Mutations in a minibinder designed against ribosomal-protein-alanine N-acetyltransferase

The target was ribosomal-protein-alanine N-acetyltransferase from Paracoccaceae.

Target sequence: MVNTLISPPTIRTERLVLRAPASEDLPAWTAFLASKRTAHVGGTKNEAEAFVDFAALIGHWTLRGYGRWMLVNPDNDELLGSVGLFYPVGWPEPEIAWTMFEAAEGKGYAFEAAIATRDFAYGNLGFNTVVSCIAPGNDRSIALAERMGAAFERYFQHADIGQMAVYRHLGPTECGH

Starting minibinder sequence: EFTREELLSIAGAAAYYFYYYRRRRGGKKRKGDAETIEAFYSFDKNLEDDDPNSPKTLRLLARAINLALAR

The two are predicted to dock like this:
């Protein structure tokens, strides 16, 4: 049997584990996508749509060799959200994307995971630059990007989502790479 | 013999193509998108309830892939 699958690498930070998506994550992901908290990213999704979304998250890893990790608190195995690299059709460039479950907000977890993601992109994948694409009214995400040192660069129009702001992250040299 | 996670990765590649290349090109739902989504869901539900290597599981996966790749 030839193994045709590449497992996403695991990253450990001070408080977090960024790990491969697993089938056990689907119920929490489904609940999140059914909530009103997804309005900025295309609205709520039913159970069948949530499965396709989760499968596509896995498929991003398979097809691009990078993707979004599941963010876990190693002390209790609590799933906190998803953070990683994201480059769907219609995006101008690969981005660092973050999605935090409500209970995990306000604890600095997204910042910690996103910094680790940027370091991985530069140190392990050899990226020379990376962005975050953020809806103009998403003040929390804008604030996070700015805390990471990212700066507004331009807008672009996405066929489904509409106007998005591109924030350019600090480059490898500025991040010690 | 495939693991559950291996089958999800195979389904995932097709779902990624469908979700980001086929379905969203132009921003519109296409005819048959609901059927394709339901095929992936049927595969997933059967995968949870049955042997991942059963002929039924593999037929459902094949159907989802074929629908995702259809013009």

All structures and binding outcomes described here are computational predictions, and none was measured experimentally.

Variant 1. E1I+Y20F scored below the starting design, which remained the parent sequence. Binder position 1, at the N-terminus, made no lasting contact as Glu or Ile. In the binder's first helix, Phe20 lay against target Ala56, Phe86 and Pro88, as Tyr20 had, and also reached Val89, while binder Arg24 gained a contact with target Asp160. These contacts did not explain the decline, and the effect of losing the tyrosine hydroxyl could not be separated from that of E1I.

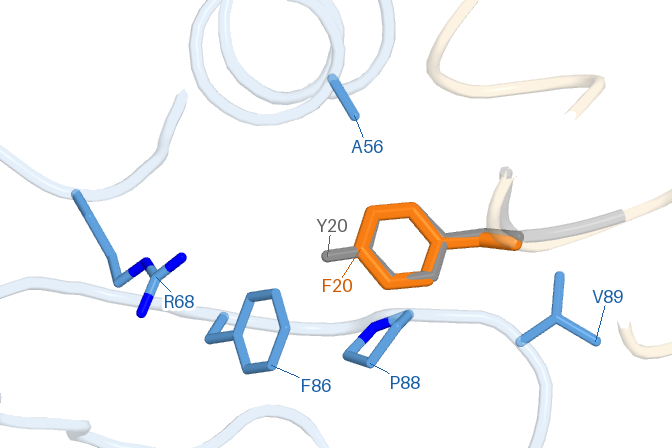
Y20F with target Ala56, Arg68, Phe86, Pro88 and Val89, showing the old side chain in gray, the new one in orange and target residues in blue. Each close-up shows one of several predicted models, with close polar atoms joined by dashes; some don't hold up in repeat predictions, and the text doesn't count them.

Variant 2. With F43L, the modelled interaction got weaker. Phe43, in the binder's second helix, had rested against target Phe51, whereas Leu43 made no persistent contact. Leucine is also hydrophobic, but it probably lacked the reach and flat face needed to meet the target's ring. Phe43 was retained.

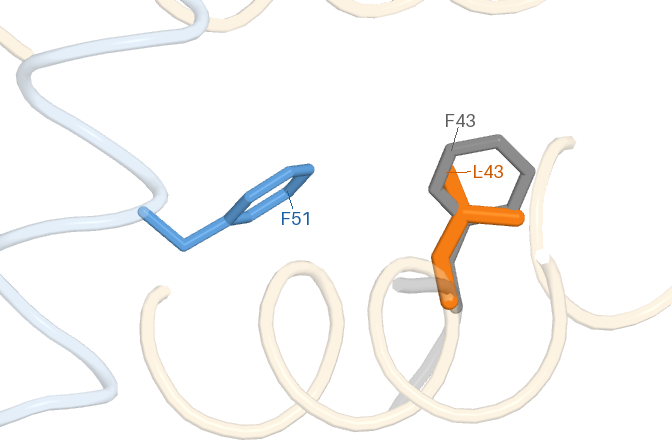
F43L with target Phe51.

Variant 3. Y21V+Y41R scored about level with the parent sequence and was not adopted. In the first helix, Val21 preserved the contact that Tyr21 had made with target Val89. In the second, Arg41 lay against target Glu47 and Ala48 as Tyr41 had, replacing the hydrogen bond to Glu47 with a salt bridge. Binder Tyr16 lost its hydrogen bond to target Arg64. Both new side chains appeared able to fill the old roles, although opposing effects could have cancelled.

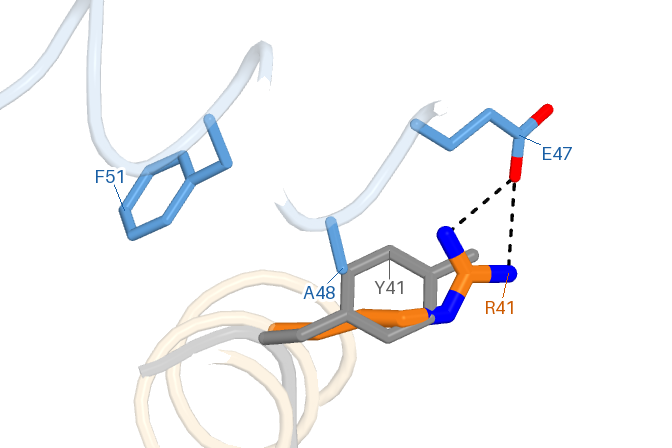
Y41R with target Glu47, Ala48 and Phe51.

Variant 4. The calculation strongly disfavored Y20R, and it was discarded. Arg20 gave up the tyrosine's contacts with target Ala56, Phe86 and Pro88, touching Val89 instead and bringing its positive charge close to target Arg64. Binder Tyr19 also lost its hydrogen bond to target Asp53, and binder Tyr21 no longer met Val89. The loss of a ring from this largely nonpolar patch was a likely cause, possibly compounded by charge repulsion.

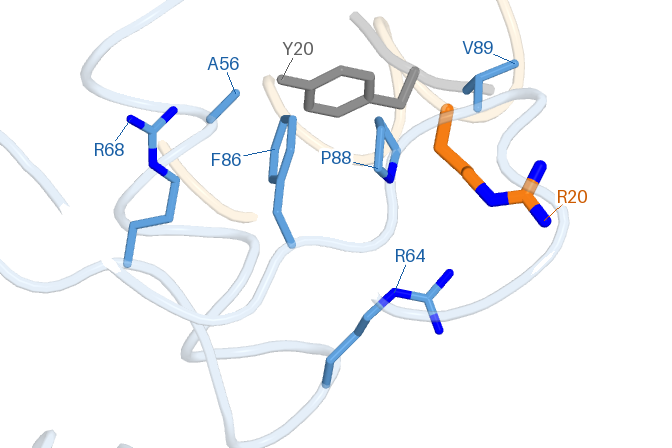
Y20R with target Ala56, Arg64, Arg68, Phe86, Pro88 and Val89.

Variant 5. Y20A scored far below the parent sequence. Ala20 touched only target Val89, and the contacts of binder Phe18 with target Val52 and binder Tyr21 with Val89 disappeared, as did the hydrogen bond from binder Tyr19 to target Asp53. A new hydrogen bond between binder Arg23 and target His158 did not compensate. Because alanine carries no charge, repulsion was not needed to produce a large decline here. The results suggested that an aromatic ring at position 20 helped seat the neighboring residues of the helix, and Tyr20 stayed.

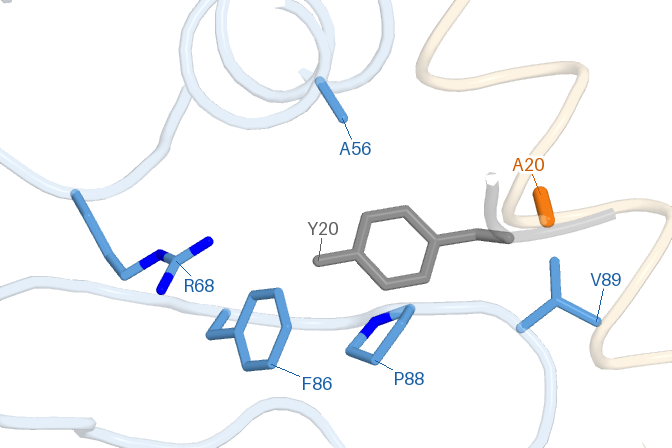
Y20A with target Ala56, Arg68, Phe86, Pro88 and Val89.

Variant 6. E38D left the modelled interaction essentially unchanged and was not carried forward. Glu38, in the binder's second helix, only grazed target Ala48, and Asp38 did the same. Shortening a peripheral side chain while keeping its charge apparently mattered little.

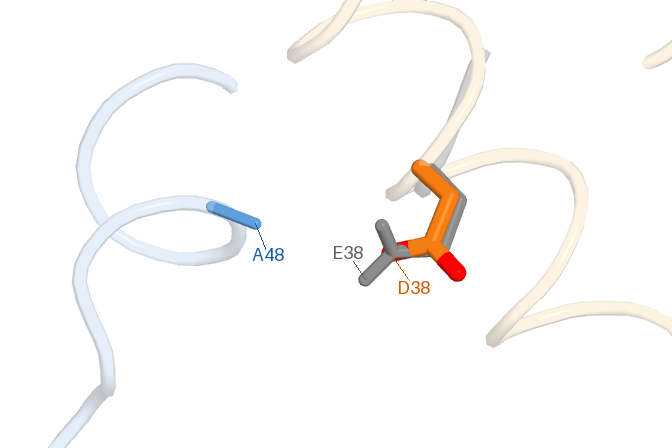
E38D with target Ala48.

Variant 7. K45P was heavily disfavored by the calculation. Binder Lys45 had made only a glancing contact with target Glu47, and Pro45 had no consistent partner, so the direct loss seemed too small to explain the result. Proline lacks a backbone amide hydrogen and may have distorted the second helix, which presented binder Phe40, Tyr41, Phe43 and Asp44 to the target. Lys45 was kept.

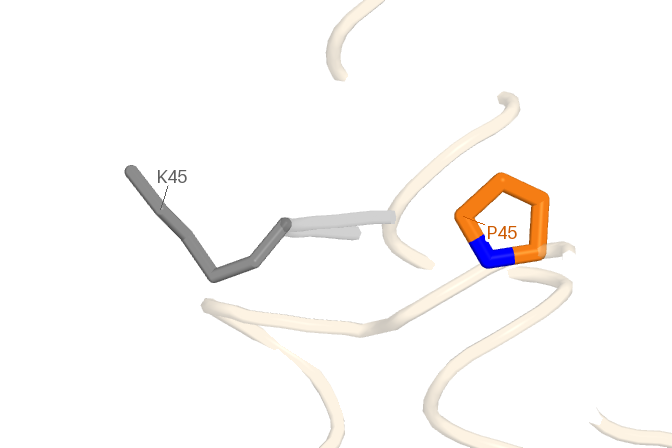
K45P, with the old binder laid onto the new pose and no target residue close enough to be drawn.

Variant 8. With S9R+R23M, the modelled interaction got stronger, and this variant became the parent sequence. Ser9, in the binder's first helix, had only brushed target Leu5, Ile58 and Thr62, whereas the longer Arg9 formed a hydrogen bond to Ser7 in the target's N-terminal loop. Binder loop position 23 had no stable partner as Arg or Met. Elsewhere, binder Tyr20 gained a hydrogen bond to target Arg68, and target Asp160 gained a contact with binder Arg24 and a hydrogen bond to the backbone of binder Arg25. The reach of Arg9 offered a plausible explanation, but R23M could have contributed by altering the loop, and neither mutation was tested alone.

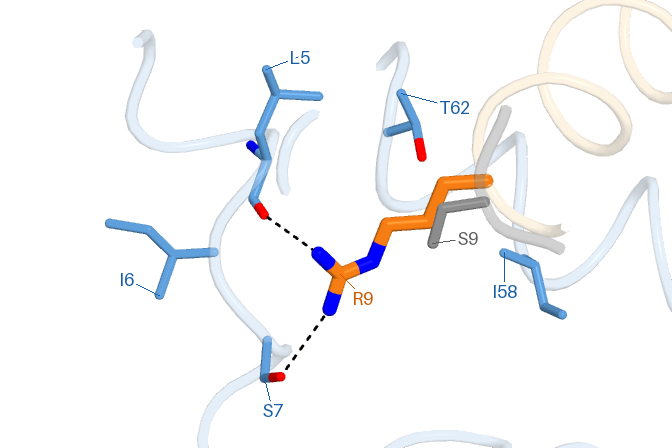
S9R with target Leu5, Ile6, Ser7, Ile58 and Thr62.

Variant 9. D44Y scored above the parent sequence and was carried forward with S9R+R23M. Asp44, in the binder's second helix, had placed a carboxylate against target Phe51. Tyr44 kept the Phe51 contact and extended to target Leu26, so an aromatic ring probably suited this hydrophobic surface better than a short, charged side chain. The gain came even though binder Arg24 and Arg25 lost their interactions with target Asp160, suggesting that these were dispensable.

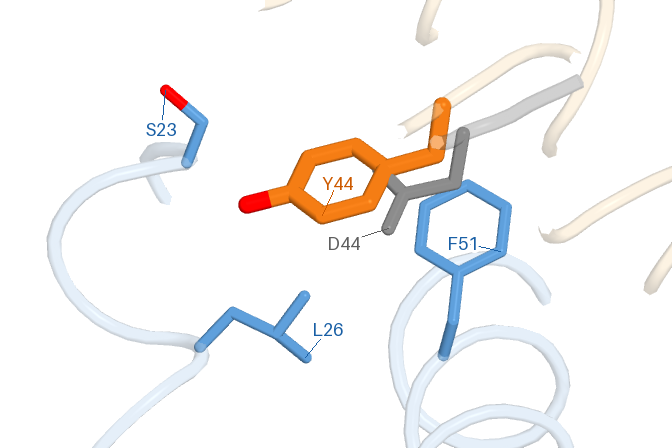
D44Y with target Ser23, Leu26 and Phe51.

Variant 10. Y19K+F40L made the modelled interaction much weaker and was rejected. In the first helix, Tyr19 had covered target Val52, Asp53 and Ala56 and formed a hydrogen bond to Asp53. Lys19 made a salt bridge with Asp53 and still touched Ala56, but not Val52. In the second helix, Leu40 met target Phe51 and Val52 as Phe40 had. Binder Tyr20 lost target Ala56, while binder Tyr41 gained target Phe51 and binder Arg9 formed a hydrogen bond to the backbone of target Ile6. Removing both rings may have left the surface around Val52 poorly covered, although this variant could not apportion the effect.

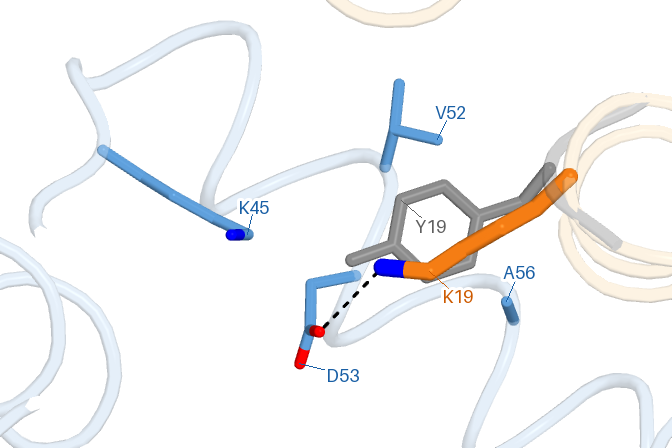
Y19K with target Lys45, Val52, Asp53 and Ala56.

Variant 11. The calculation neither favored nor disfavored Y19K+R24M, and the parent sequence was kept. Lys19 again formed the salt bridge with target Asp53 and touched Ala56 without reaching Val52, and binder Tyr20 again lost Ala56. In the binder's loop, Met24 lay against target Asp160, whereas the parent's Arg24 had no regular contact. Lysine was thus tolerated at position 19 in this setting, perhaps because the charge pair offset the lost ring. This pointed to F40L, alone or combined with Y19K, as the problem in variant 10, although compensation by Met24 remained possible.

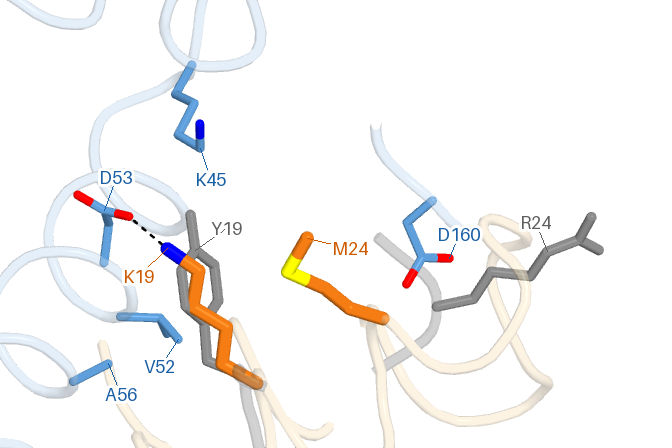
Y19K+R24M with target Lys45, Val52, Asp53, Ala56 and Asp160.

Variant 12. E1M+D49K scored about the same as the parent sequence and was set aside. Neither the binder's N-terminal residue nor position 49 in its second helix engaged the target before or after mutation, although binder Tyr41 gained a contact with target Phe51. Removing one negative charge and reversing another seemed to have little net effect away from the interface.

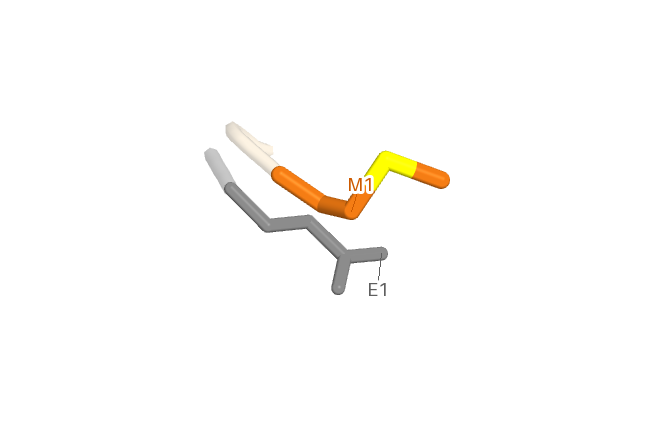
E1M, with no target residue close enough to be drawn.

Variant 13. L8Q fell far below the parent sequence in the calculation. Leu8, in the binder's first helix, had sat against target Phe51. Gln8 lost that contact and formed a hydrogen bond to target Ser23 instead. The polar amide was probably a poor substitute for leucine in the hydrophobic cluster around Phe51, even with a bonding partner available. Leu8 was retained.

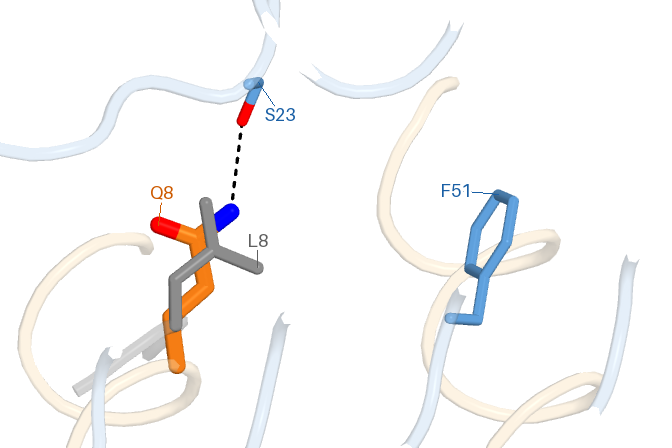
L8Q with target Ser23 and Phe51.

Variant 14. I37L+F40L was disfavored by the calculation and was not kept. In the binder's second helix, Ile37 had contacted target Ala48, Glu49 and Val52, and Leu37 no longer reached Ala48. Leu40 still met target Phe51 and Val52, binder Tyr41 gained Phe51, and binder Tyr20 lost target Ala56. Both variants containing F40L therefore scored below their parent, suggesting that leucine filled this site less well than phenylalanine despite touching the same residues. F40L was never isolated, however, and the altered branching at position 37 may also have mattered.

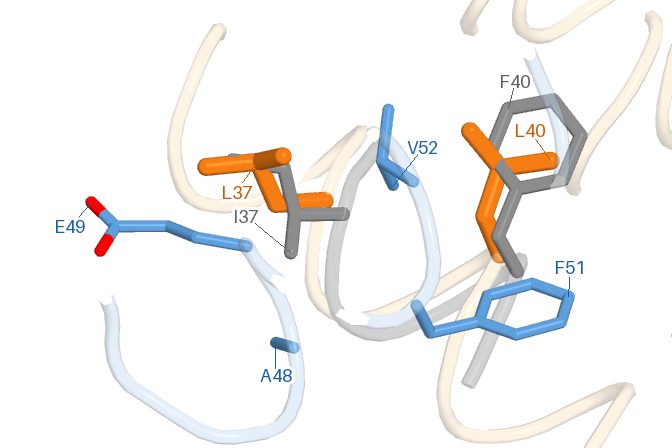
I37L+F40L with target Ala48, Glu49, Phe51 and Val52.

Variant 15. With R9N+E38M, the modelled interaction got far weaker, and the parent sequence was retained. Binder Arg9 had lain along target Leu5 and Ser7 and formed a hydrogen bond to Ser7, while binder Glu38 had only skimmed target Ala48. The variant could not be placed reliably on the target, so no new contacts could be assigned. Asparagine may have been too short to replace Arg9, but the starting design had bound in the model with a small serine there, and an effect of E38M could not be excluded.

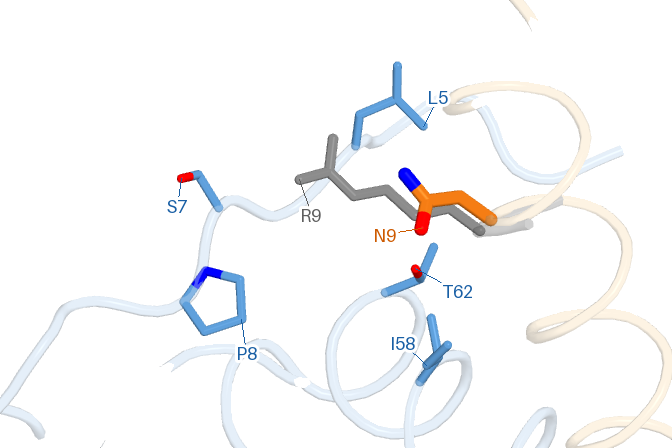
R9N with target Leu5, Ser7, Pro8, Ile58 and Thr62.

The best design overall was variant 9, carrying S9R+R23M+D44Y. It scored far above the starting design, and its interface was predicted with confidence.

Final minibinder sequence: EFTREELLRIAGAAAYYFYYYRMRRGGKKRKGDAETIEAFYSFYKNLEDDDPNSPKTLRLLARAINLALAR

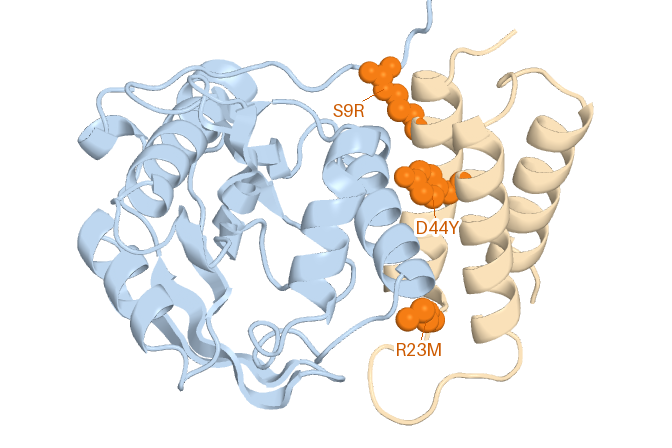
The final complex, with the target in pale blue, the binder in pale orange and side chains that differ from the start as orange spheres.

Overall, the predictions favored hydrophobic and aromatic coverage of the target helix bearing Phe51, Val52 and Ala56. Target Phe51 was best served by binder Leu8, Phe40 and Tyr44, with Tyr44 also reaching target Leu26, and phenylalanine was preferred to leucine at binder position 43. Binder Phe18 and Ile37 helped cover target Val52. Binder position 20 called for an aromatic ring against target Ala56, Phe86 and Pro88, with tyrosine in the best design. Binder Tyr16 spanned target Ala56, Gly59, His60 and Leu63 and formed a hydrogen bond to the backbone of Tyr87, but it was never varied.

At the margins, the predictions favored designs with a long hydrogen-bonding arginine at binder position 9, beside target Ser7. In paired mutations, they tolerated positive residues at binder positions 19 and 41, opposite target Asp53 and Glu47, without a net gain. The changes to avoid, according to the calculation, were a polar or acidic residue against target Phe51, loss of the ring at binder position 20, proline at binder position 45 and, less certainly, a smaller side chain in place of binder Phe40.